Nanobody variants against a Halobacteriales ATP-NAD kinase

The starting design is a 124-residue nanobody that meets its target, an ATP-NAD kinase from Halobacteriales, mainly through CDR2 and CDR3, with CDR1 at the edge. Every structure here is a prediction, and every statement about binding is inferred from those structures, not measured.

Target sequence, possibly a single domain: MSDSPVVGVVGADADAVVAAVESAGARATAGTAKRVVEDSDAVVAVGEPALLAVARTGTDAPVLPVAAGPGVRSLPREEVATGVADFVAGDYERVPYPLVDVHVADRTRATALFDLMLVSAEPAQISEYAVERGDDRVARFRADGVVVATPAGSSGYASAAGGPVLTPDTDAVAVVPVAPFETDIDHWVLPPAGLSVSVERDETTVHLLADDRVVGPVEPHEAVHVAPAGSVSLALVAAGRSPFPPA

Starting nanobody: QVQLVESGGGLVQAGGSLKVSCAASGRISSLNPMAWFRQAPGKEREFVSGILVGGVTDYADSVKGRFTISRDNTKNTVSLQMDSLKPEDTAVYYCAALEPFGRSYYYPESYDYWGQGTQVTVSS

A model of the two together, with the target as the first chain:
């Protein structure tokens, strides 16, 4: 009988999590995201970088996020013993968190769990951005940047810039200008399919960011295309932290 | 190369105000997210406030409405104005910076650049 899953641990400070997995009666392995997802039935990702690395593997395994930010209801470090025990016991909700792909022409592709950002590569510079969905112009505005946030990322930069928090079952992204030049500029909740963002001025270099990575520059009038990219299956335990303020 | 130097700490009575500042040198610019953390005796270092990619600001719930973070790019200085201080705000306040465009700003283990800290003491 295969009565215990192999639980892979990715991230810093893995020894405490490995010990918690073993104390809960499962076998633990630790390593890089690539090796862990190949060798394990379930994954614990400690920290945002580890969660991102695991999400990028495309694994179907349930992933318990630890200290990986509020947007993914991550388990606090001080609750590792309780939360890992619940995870090993199967006492969790398995929730798909949508991912997005981004591409610029045929040459640049990335996948994001939290958000995409277009932002000036130079300090304190603004540019002009256009947001389109299919053939429809949604908006055009001057700003320091624009955030396109998934539900997981909606409680991060997007929320800090004034945007809404989205639940993971929402088939949408939040599009939020950063420090817009005009007062009363809106933000939008849009399906990711058919969404694009472009830079309308040739005066300022703009970088595309996908989660924790600078993907590269965006040339003026080049469309940055957003598309759905499946999901990562997160294991949400009772001790996980809500992205919503308490009532 | 990169140096962060805090100043402005001190002793203040509850309800008072204090401003701490962080002078950055080397290759730090507005592209580097910068944050204030604090550590009270016997507690973990915790996020207080940050000025992030694109100039986005964020605050811990415990300080929101009372503290204001700002950046002066001509002096390469990040400041934290602390109003309505409470004894619970007593801590060593640390300035920290990420590499340009860093997004993992909430947890102290993501930061490679730290100042030495400045003591803030709020008396009853």
């Amino acid at each position: 009988m295969s009565d215990s899953p192999v639980v892979g641990v990715v991230g810093a400070d893995a020894d405490a999590v490995v010990a918690a997995v073993e104390s809960a009666g499962a076998r633990a392995t630790a390593g890089t995201a690539k090796r862990v997802v190949e060798d394990s039935d379930a994954v614990v990702a400690v920290g945002e970088p580890a969660l991102l690395a695991v999400a990028r593997t495309g694994t179907d395994a349930p992933v318990l996020p630890v200290a990986a930010g509020p947007g993914v209801r991550s388990l606090p470090r001080e609750e590792v013993a309780t939360g890992v025990a619940d995870f090993v016991a199967g006492d969790y909700e398995r929730v798909p968190y949508p991912l997005v792909d981004v591409h610029v022409a045929d040459r640049t592709r990335a996948t994001a769990l939290f958000d995409l950002m277009l932002v000036s590569a130079e300090p304190a510079q603004i540019s002009e951005y256009a947001v389109e969905r299919g053939d429809d112009r949604v908006a055009r505005f001057r700003a320091d940047g624009v955030v396109v946030a998934t539900p997981a990322g909606s409680s991060g930069y997007a929320s800090a810039a004034g945007g809404p928090v989205l639940t993971p079952d929402t088939d949408a992204v939040a599009v939020v200008p950063v420090a817009p030049f005009e007062t009363d500029i809106d933000h939008w909740v849009l399906p990711p399919a058919g969404l694009s963002v472009s830079v309308e001025r040739d005066e300022t270099t703009v970088h595309l960011l996908a989660d924790d990575r600078v993907v590269g520059p965006v040339e003026p009038h080049e469309a940055v295309h957003v598309a759905p990219a499946g999901s990562v299956s997160l294991a949400l335990v009772a001790a996980g932290r809500s992205p919503f303020p308490p009532a | 190369q990169v140096q962060l130097v805090e100043s402005g700490g001190g002793l203040v009575q509850a309800g008072g105000s204090l401003k701490v500042s962080c002078a950055a040198s080397g290759r730090i610019s507005s592209l580097n997210p910068m944050a204030w953390f604090r550590q009270a005796p016997g507690k973990e270092r915790e996020f207080v406030s940050g000025i992030l990619v694109g100039g986005v600001t964020d605050y811990a719930d415990s300080v929101k409405g009372r503290f204001t973070i700002s950046r002066d790019n001509t002096k390469n200085t990040v400041s934290l104005q602390m109003d309505s201080l409470k004894p619970e705000d007593t801590a060593v306040y640390y300035c920290a910076a990420l590499e340009p465009f860093g997004r993992s700003y909430y947890y102290p283990e993501s930061y490679d650049y730290w100042g030495q800290g400045t003591q803030v003491t709020v008396s009853s």

Numbering runs sequentially along each chain and follows no antibody scheme. In CDR2, Leu52, Val53 and Val56 gather around the target's helical Tyr157. In CDR3, Phe101 lies on the target's Val119, Leu209 and Val214, while Arg103 forms salt bridges with its Glu48 and Asp115. Each variant is made from the working design, the best so far, and compared with it.

The first variant combines Leu31Lys and Val56Ile. Leu31, in CDR1, rests on the target's Ala121 and Pro123, and Val56 on its Tyr157, Ala160 and Val178. The variant is predicted to gain affinity, and both swaps enter the working design. Lys31 only grazes Ala121, while Ile56 keeps the valine's partners. Its extra carbon may fill that hydrophobic patch better, though neither swap is tested alone.

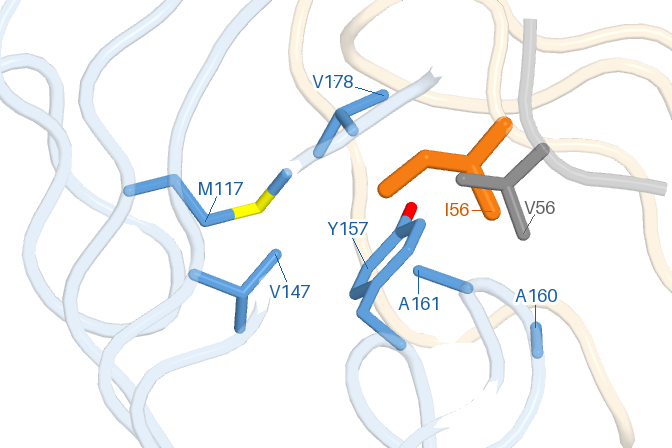
Val56Ile near the target's Tyr157, Ala160 and Val178, with the old side chain gray, the new one orange and target residues blue. Here and below, any dashes link polar atoms that lie close in one sampled model; some don't hold up in repeat predictions, and the text doesn't count them.

Leu52Glu comes paired with Ser104Thr. Leu52 leans on the target's Tyr157, and Ser104, in CDR3, hydrogen-bonds to its Glu48. The modelled hold is much looser, and no reliable placement emerges. A carboxylate against an aromatic ring is a plausible cause, but the threonine's added methyl could also contribute.

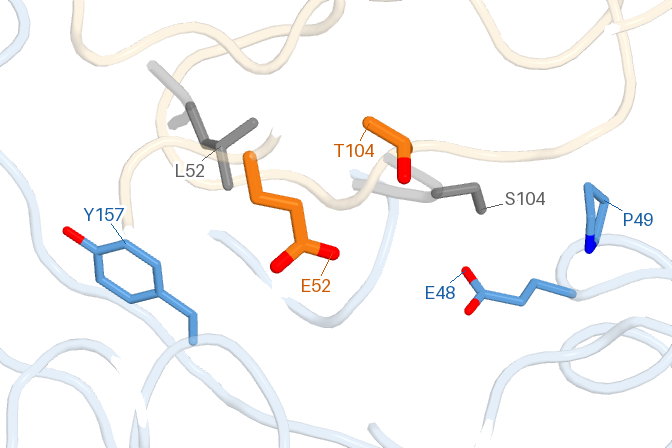
Ser104Thr and Leu52Glu with the target's Glu48, Pro49 and Tyr157.

Leu52Trp and Gly102Leu change two neighbors of the target's Tyr157, which touches the leucine and hydrogen-bonds to the glycine's backbone. This variant probably binds far more weakly, according to the prediction. The nanobody repositions: Trp52 still reaches Tyr157, but Leu102 loses the hydrogen bond and merely brushes the target's Val214. Either larger side chain could be crowding the site.

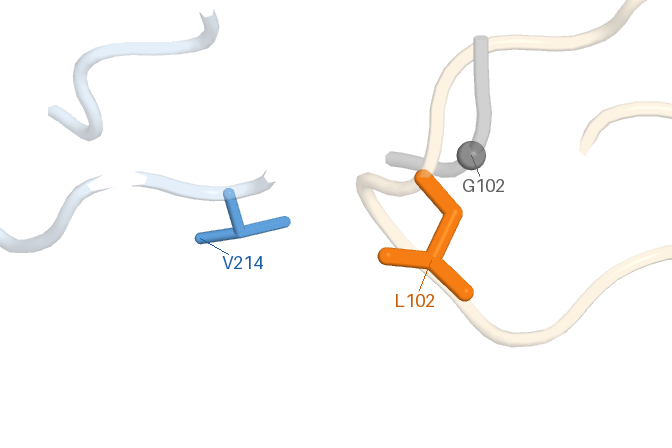
Gly102Leu and the target's Val214, with the old binder laid onto the new pose.

Arg103Asn replaces the residue that pairs with the target's Glu48 and Asp115 and lies along its Phe114, Tyr157, Asp211 and Asp212. The computed effect is strongly unfavorable. In an altered pose, Asn103 hydrogen-bonds to Asp115 and, through the backbone, to Glu48, but the salt bridges are gone. A short, neutral amide seems a poor substitute for a long cation in so acidic a pocket.

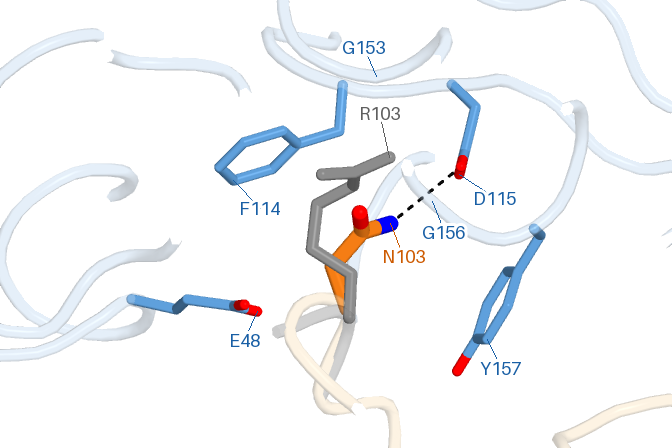
Arg103Asn among the target's Glu48, Phe114, Asp115 and Tyr157, with the old binder laid onto the new pose.

Gly54Tyr is tried with Tyr107Asn. Gly54, in CDR2, skims the target's Val119, Asp144 and Val178, and Tyr107, in CDR3, covers its Ala67 and Gly69. The variant is expected to lose a great deal of affinity. Tyr54 finds the target's Val119 and Leu209, Asn107 makes only glancing contact, and the binder's Tyr105 leaves Tyr157. Bulk in place of glycine may strain CDR2, but the two swaps cannot be separated.

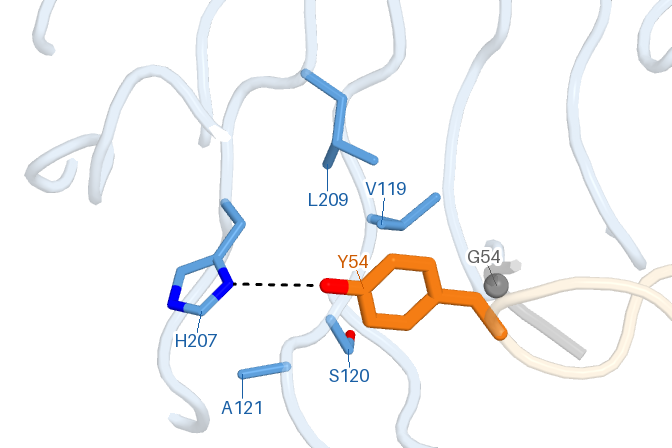
Gly54Tyr near the target's Val119, Ala121 and Leu209.

Arg103Gln puts a longer amide where the arginine bridges the target's Glu48 and Asp115. The predicted hold is far looser, with no dependable pose. More reach than asparagine does not appear to make up for the missing charge.

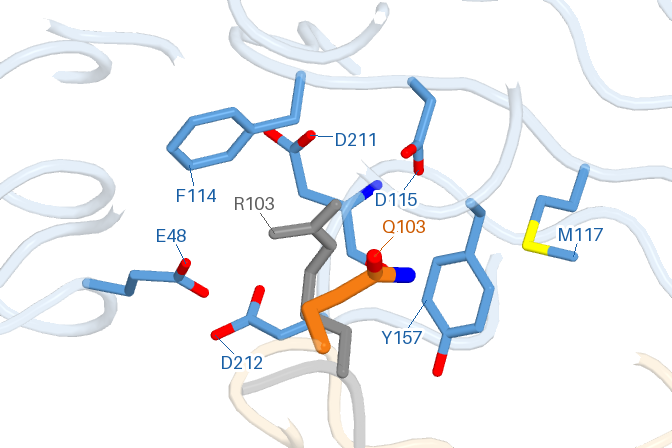
Arg103Gln among the target's Glu48, Asp115 and Asp211, with the variant laid onto the earlier design's pose.

Ser30Thr adds a methyl to a CDR1 residue that sits against the target's Pro123. The model suggests weaker binding. Thr30 keeps that contact, while the binder's Ser104 no longer nestles against Glu48. The local contacts offer no clear explanation.

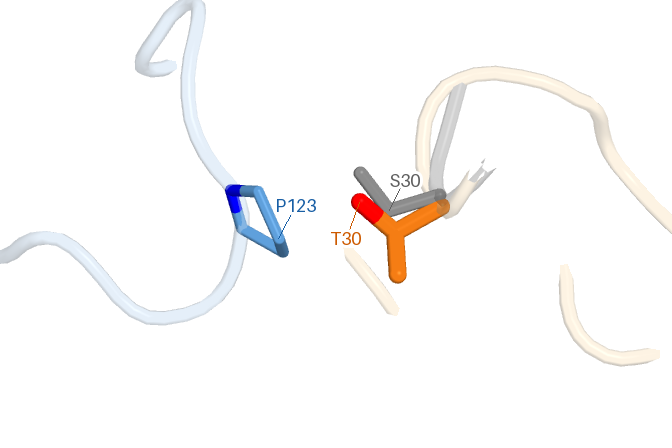
Ser30Thr beside the target's Pro123.

Leu52Met and Arg103Lys alter the leucine on the target's Tyr157 and the arginine in its acidic pocket, preserving the general character of each. The prediction is strongly unfavorable and gives no trustworthy pose. Lysine has the charge but lacks arginine's flat guanidinium, which can hydrogen-bond in several directions. That may matter here, although the methionine could share the blame.

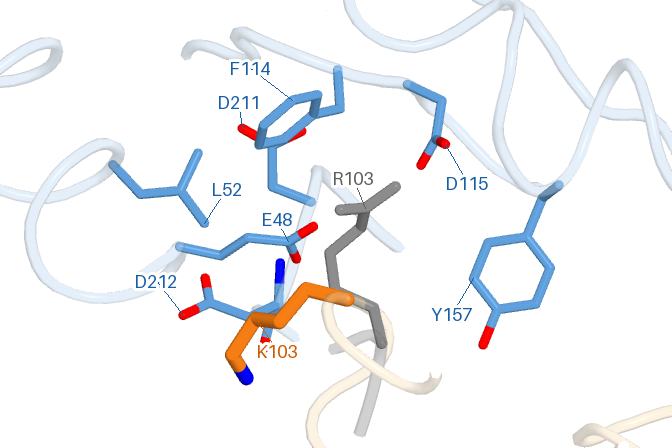
Arg103Lys among the target's Glu48, Phe114 and Asp115, with the variant laid onto the earlier design's pose.

Val53Phe enlarges a side chain that touches the target's Met117 and Tyr157. The variant is predicted to lose affinity. Phe53 keeps those partners and adds the target's Val119, and the binder's Ile56 picks up Ala161. The added contact does not account for the loss, though the ring may fit less comfortably than valine.

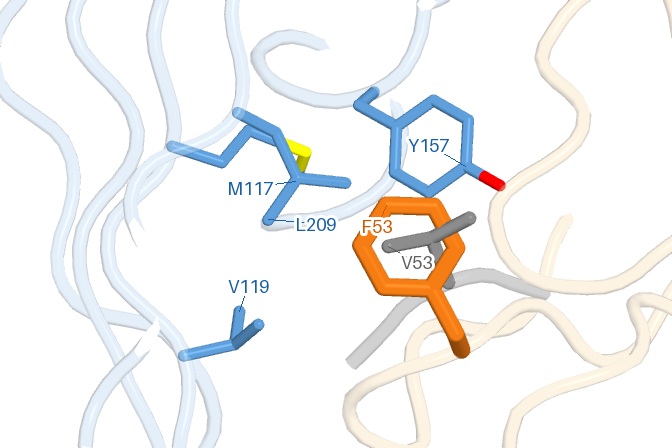
Val53Phe with the target's Met117, Val119, Tyr157 and Leu209.

Leu52Glu is next combined with Tyr107Ser, replacing the leucine against the target's Tyr157 and the ring over its Ala67 and Gly69. The computed hold is much looser, and the nanobody finds no convincing placement. Both variants carrying Glu52 behave this way, which casts suspicion on the glutamate without isolating it.

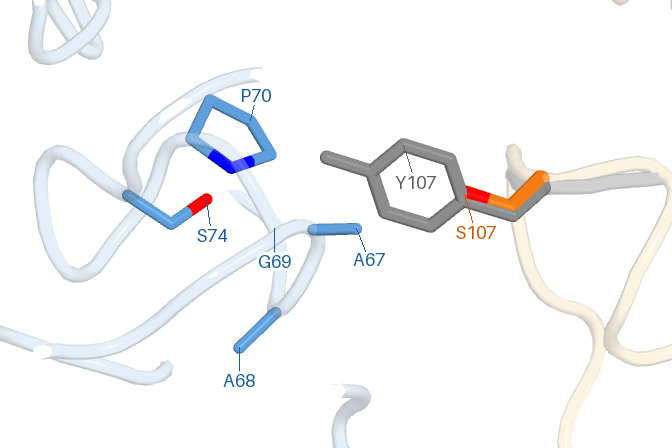
Tyr107Ser near the target's Ala67, Gly69 and Pro70, with the variant laid onto the earlier design's pose.

Ile56Leu moves the branch point of a side chain seated on the target's Tyr157, Ala160 and Val178. Binding is probably weaker, the model indicates. Leu56 trades Ala160 for the neighboring Ala161 and keeps the rest. Since the two residues are isomers, the patch seems sensitive to shape.

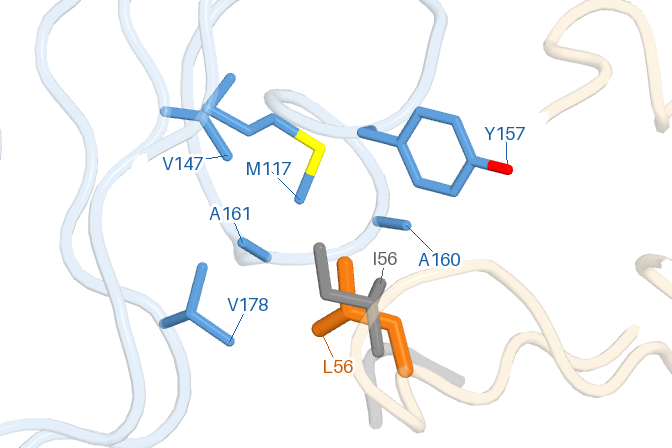
Ile56Leu against the target's Tyr157, Ala160, Ala161 and Val178.

Tyr106Arg and Tyr107Ser replace adjacent CDR3 rings. Tyr106 has no consistent partner, and Tyr107 lies on the target's Ala67 and Gly69. The predicted effect is favorable, and both swaps join the working design. Arg106 also has no lasting contact, and Ser107 just reaches the target's Arg241, but the whole nanobody settles differently. Its Phe101 leaves the target's Leu209 and Val214 for Asp212 and a backbone hydrogen bond to Tyr157, while its Ile56 gains Ala161. The benefit may come from this reseating, and neither swap can claim it alone. Ser107 is tolerated here, which points further toward Glu52 as the earlier problem.

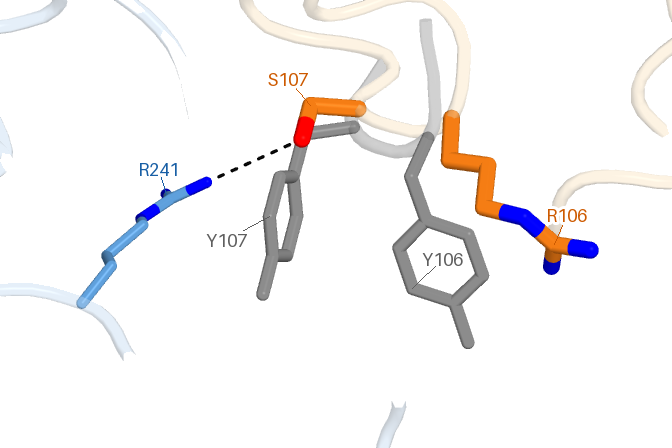
Tyr107Ser and Tyr106Arg with the target's Arg241, the old binder laid onto the new pose.

Phe101Asn removes the ring that now rests on the target's Asp212, at a position whose backbone bonds to Tyr157. The variant is expected to lose affinity. Asn101 touches the target's Leu209 and Asp212, but that backbone bond disappears, as does the one from the binder's Arg103 to the backbone of Asp211. The ring may help brace CDR3 for these interactions.

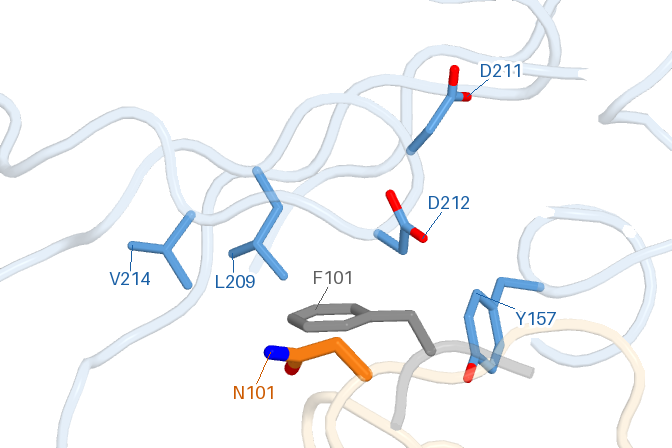
Phe101Asn near the target's Tyr157, Leu209, Asp211 and Asp212.

Lys31Leu restores the original CDR1 residue where the lysine now only skirts the target's Val214. The modelled hold is tighter, and the working design takes the leucine. Its contact with Val214 is just as faint, so the contacts leave the gain unexplained. The result hints that Ile56 drove the first improvement, although the pose has changed since then.

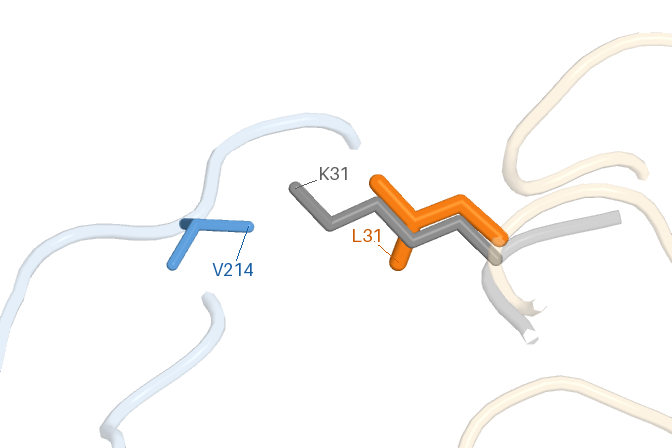
Lys31Leu beside the target's Val214.

Arg103Phe replaces an arginine that still pairs with the target's Glu48 and Asp115, and also bonds to the backbone of Asp211 and touches Pro70, Phe114 and Tyr157. The prediction points to far weaker binding. Phe103 lies against the target's Phe114, Gly153 and Gly156 and keeps a backbone bond to Glu48, but forms no salt bridge. Filling the pocket apparently cannot replace pairing with its acids.

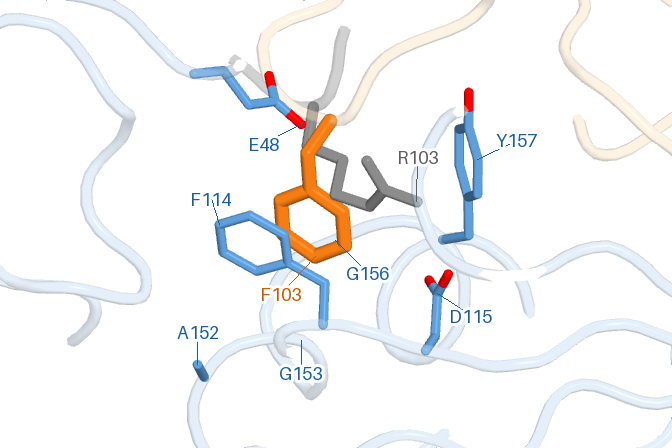
Arg103Phe among the target's Glu48, Phe114, Asp115 and Gly156.

Ile56Tyr is paired with Tyr105Leu. Ile56 sits on the target's Tyr157, Ala160, Ala161 and Val178, and Tyr105, in CDR3, also touches Ala160. The computed effect is strongly unfavorable, with no credible pose. Tyrosine may be too large for a patch where even leucine costs something, though the loss of the Tyr105 ring could also matter.

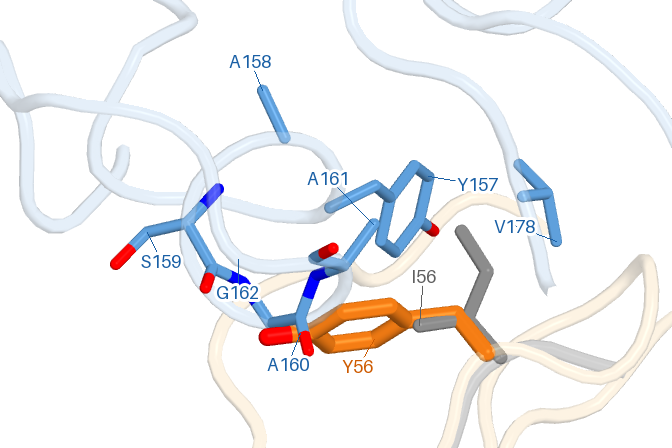
Ile56Tyr near the target's Tyr157, Ala160, Ala161 and Val178, with the variant laid onto the earlier design's pose.

The best design overall carries Val56Ile, Tyr106Arg and Tyr107Ser, with Leu31 restored. It is predicted to bind far better than the start, and its interface is modelled with confidence.

Final nanobody: QVQLVESGGGLVQAGGSLKVSCAASGRISSLNPMAWFRQAPGKEREFVSGILVGGITDYADSVKGRFTISRDNTKNTVSLQMDSLKPEDTAVYYCAALEPFGRSYRSPESYDYWGQGTQVTVSS

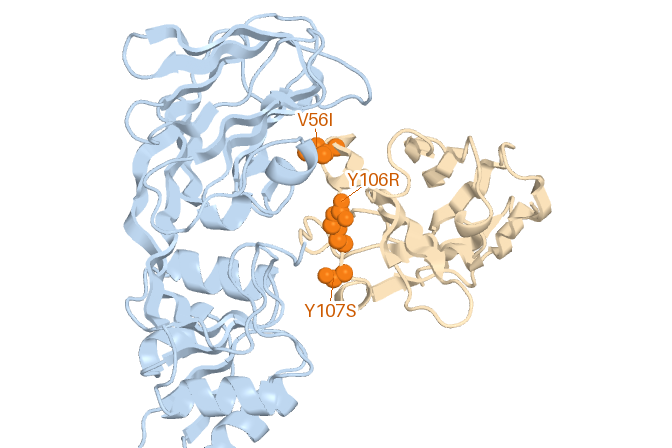
The final complex, with the target pale blue, the binder pale orange and side chains that differ from the start as orange spheres.

The predictions favor a binder anchored at two places. One is the acidic pocket around the target's Glu48 and Asp115, which wants arginine at binder position 103. Asparagine, glutamine and phenylalanine each do far worse there, as does lysine in a paired swap. The other is the target's Tyr157 and the hydrophobic surface beside it, which favor moderate aliphatic side chains in CDR2: Leu52, Val53 and Ile56. The binder's Phe101 and Gly102 add backbone hydrogen bonds to Tyr157 and are best retained, though Gly102, like Leu52, is never changed alone.

At the edges, the predictions prefer the binder's Ser30 and Leu31, and Arg106 with Ser107 as a pair. They discourage aromatic bulk in CDR2, an acid at position 52 and leucine at 56. Extra contact alone is a poor guide on this target, since Phe53 and Tyr54 both add it in variants predicted to bind more weakly.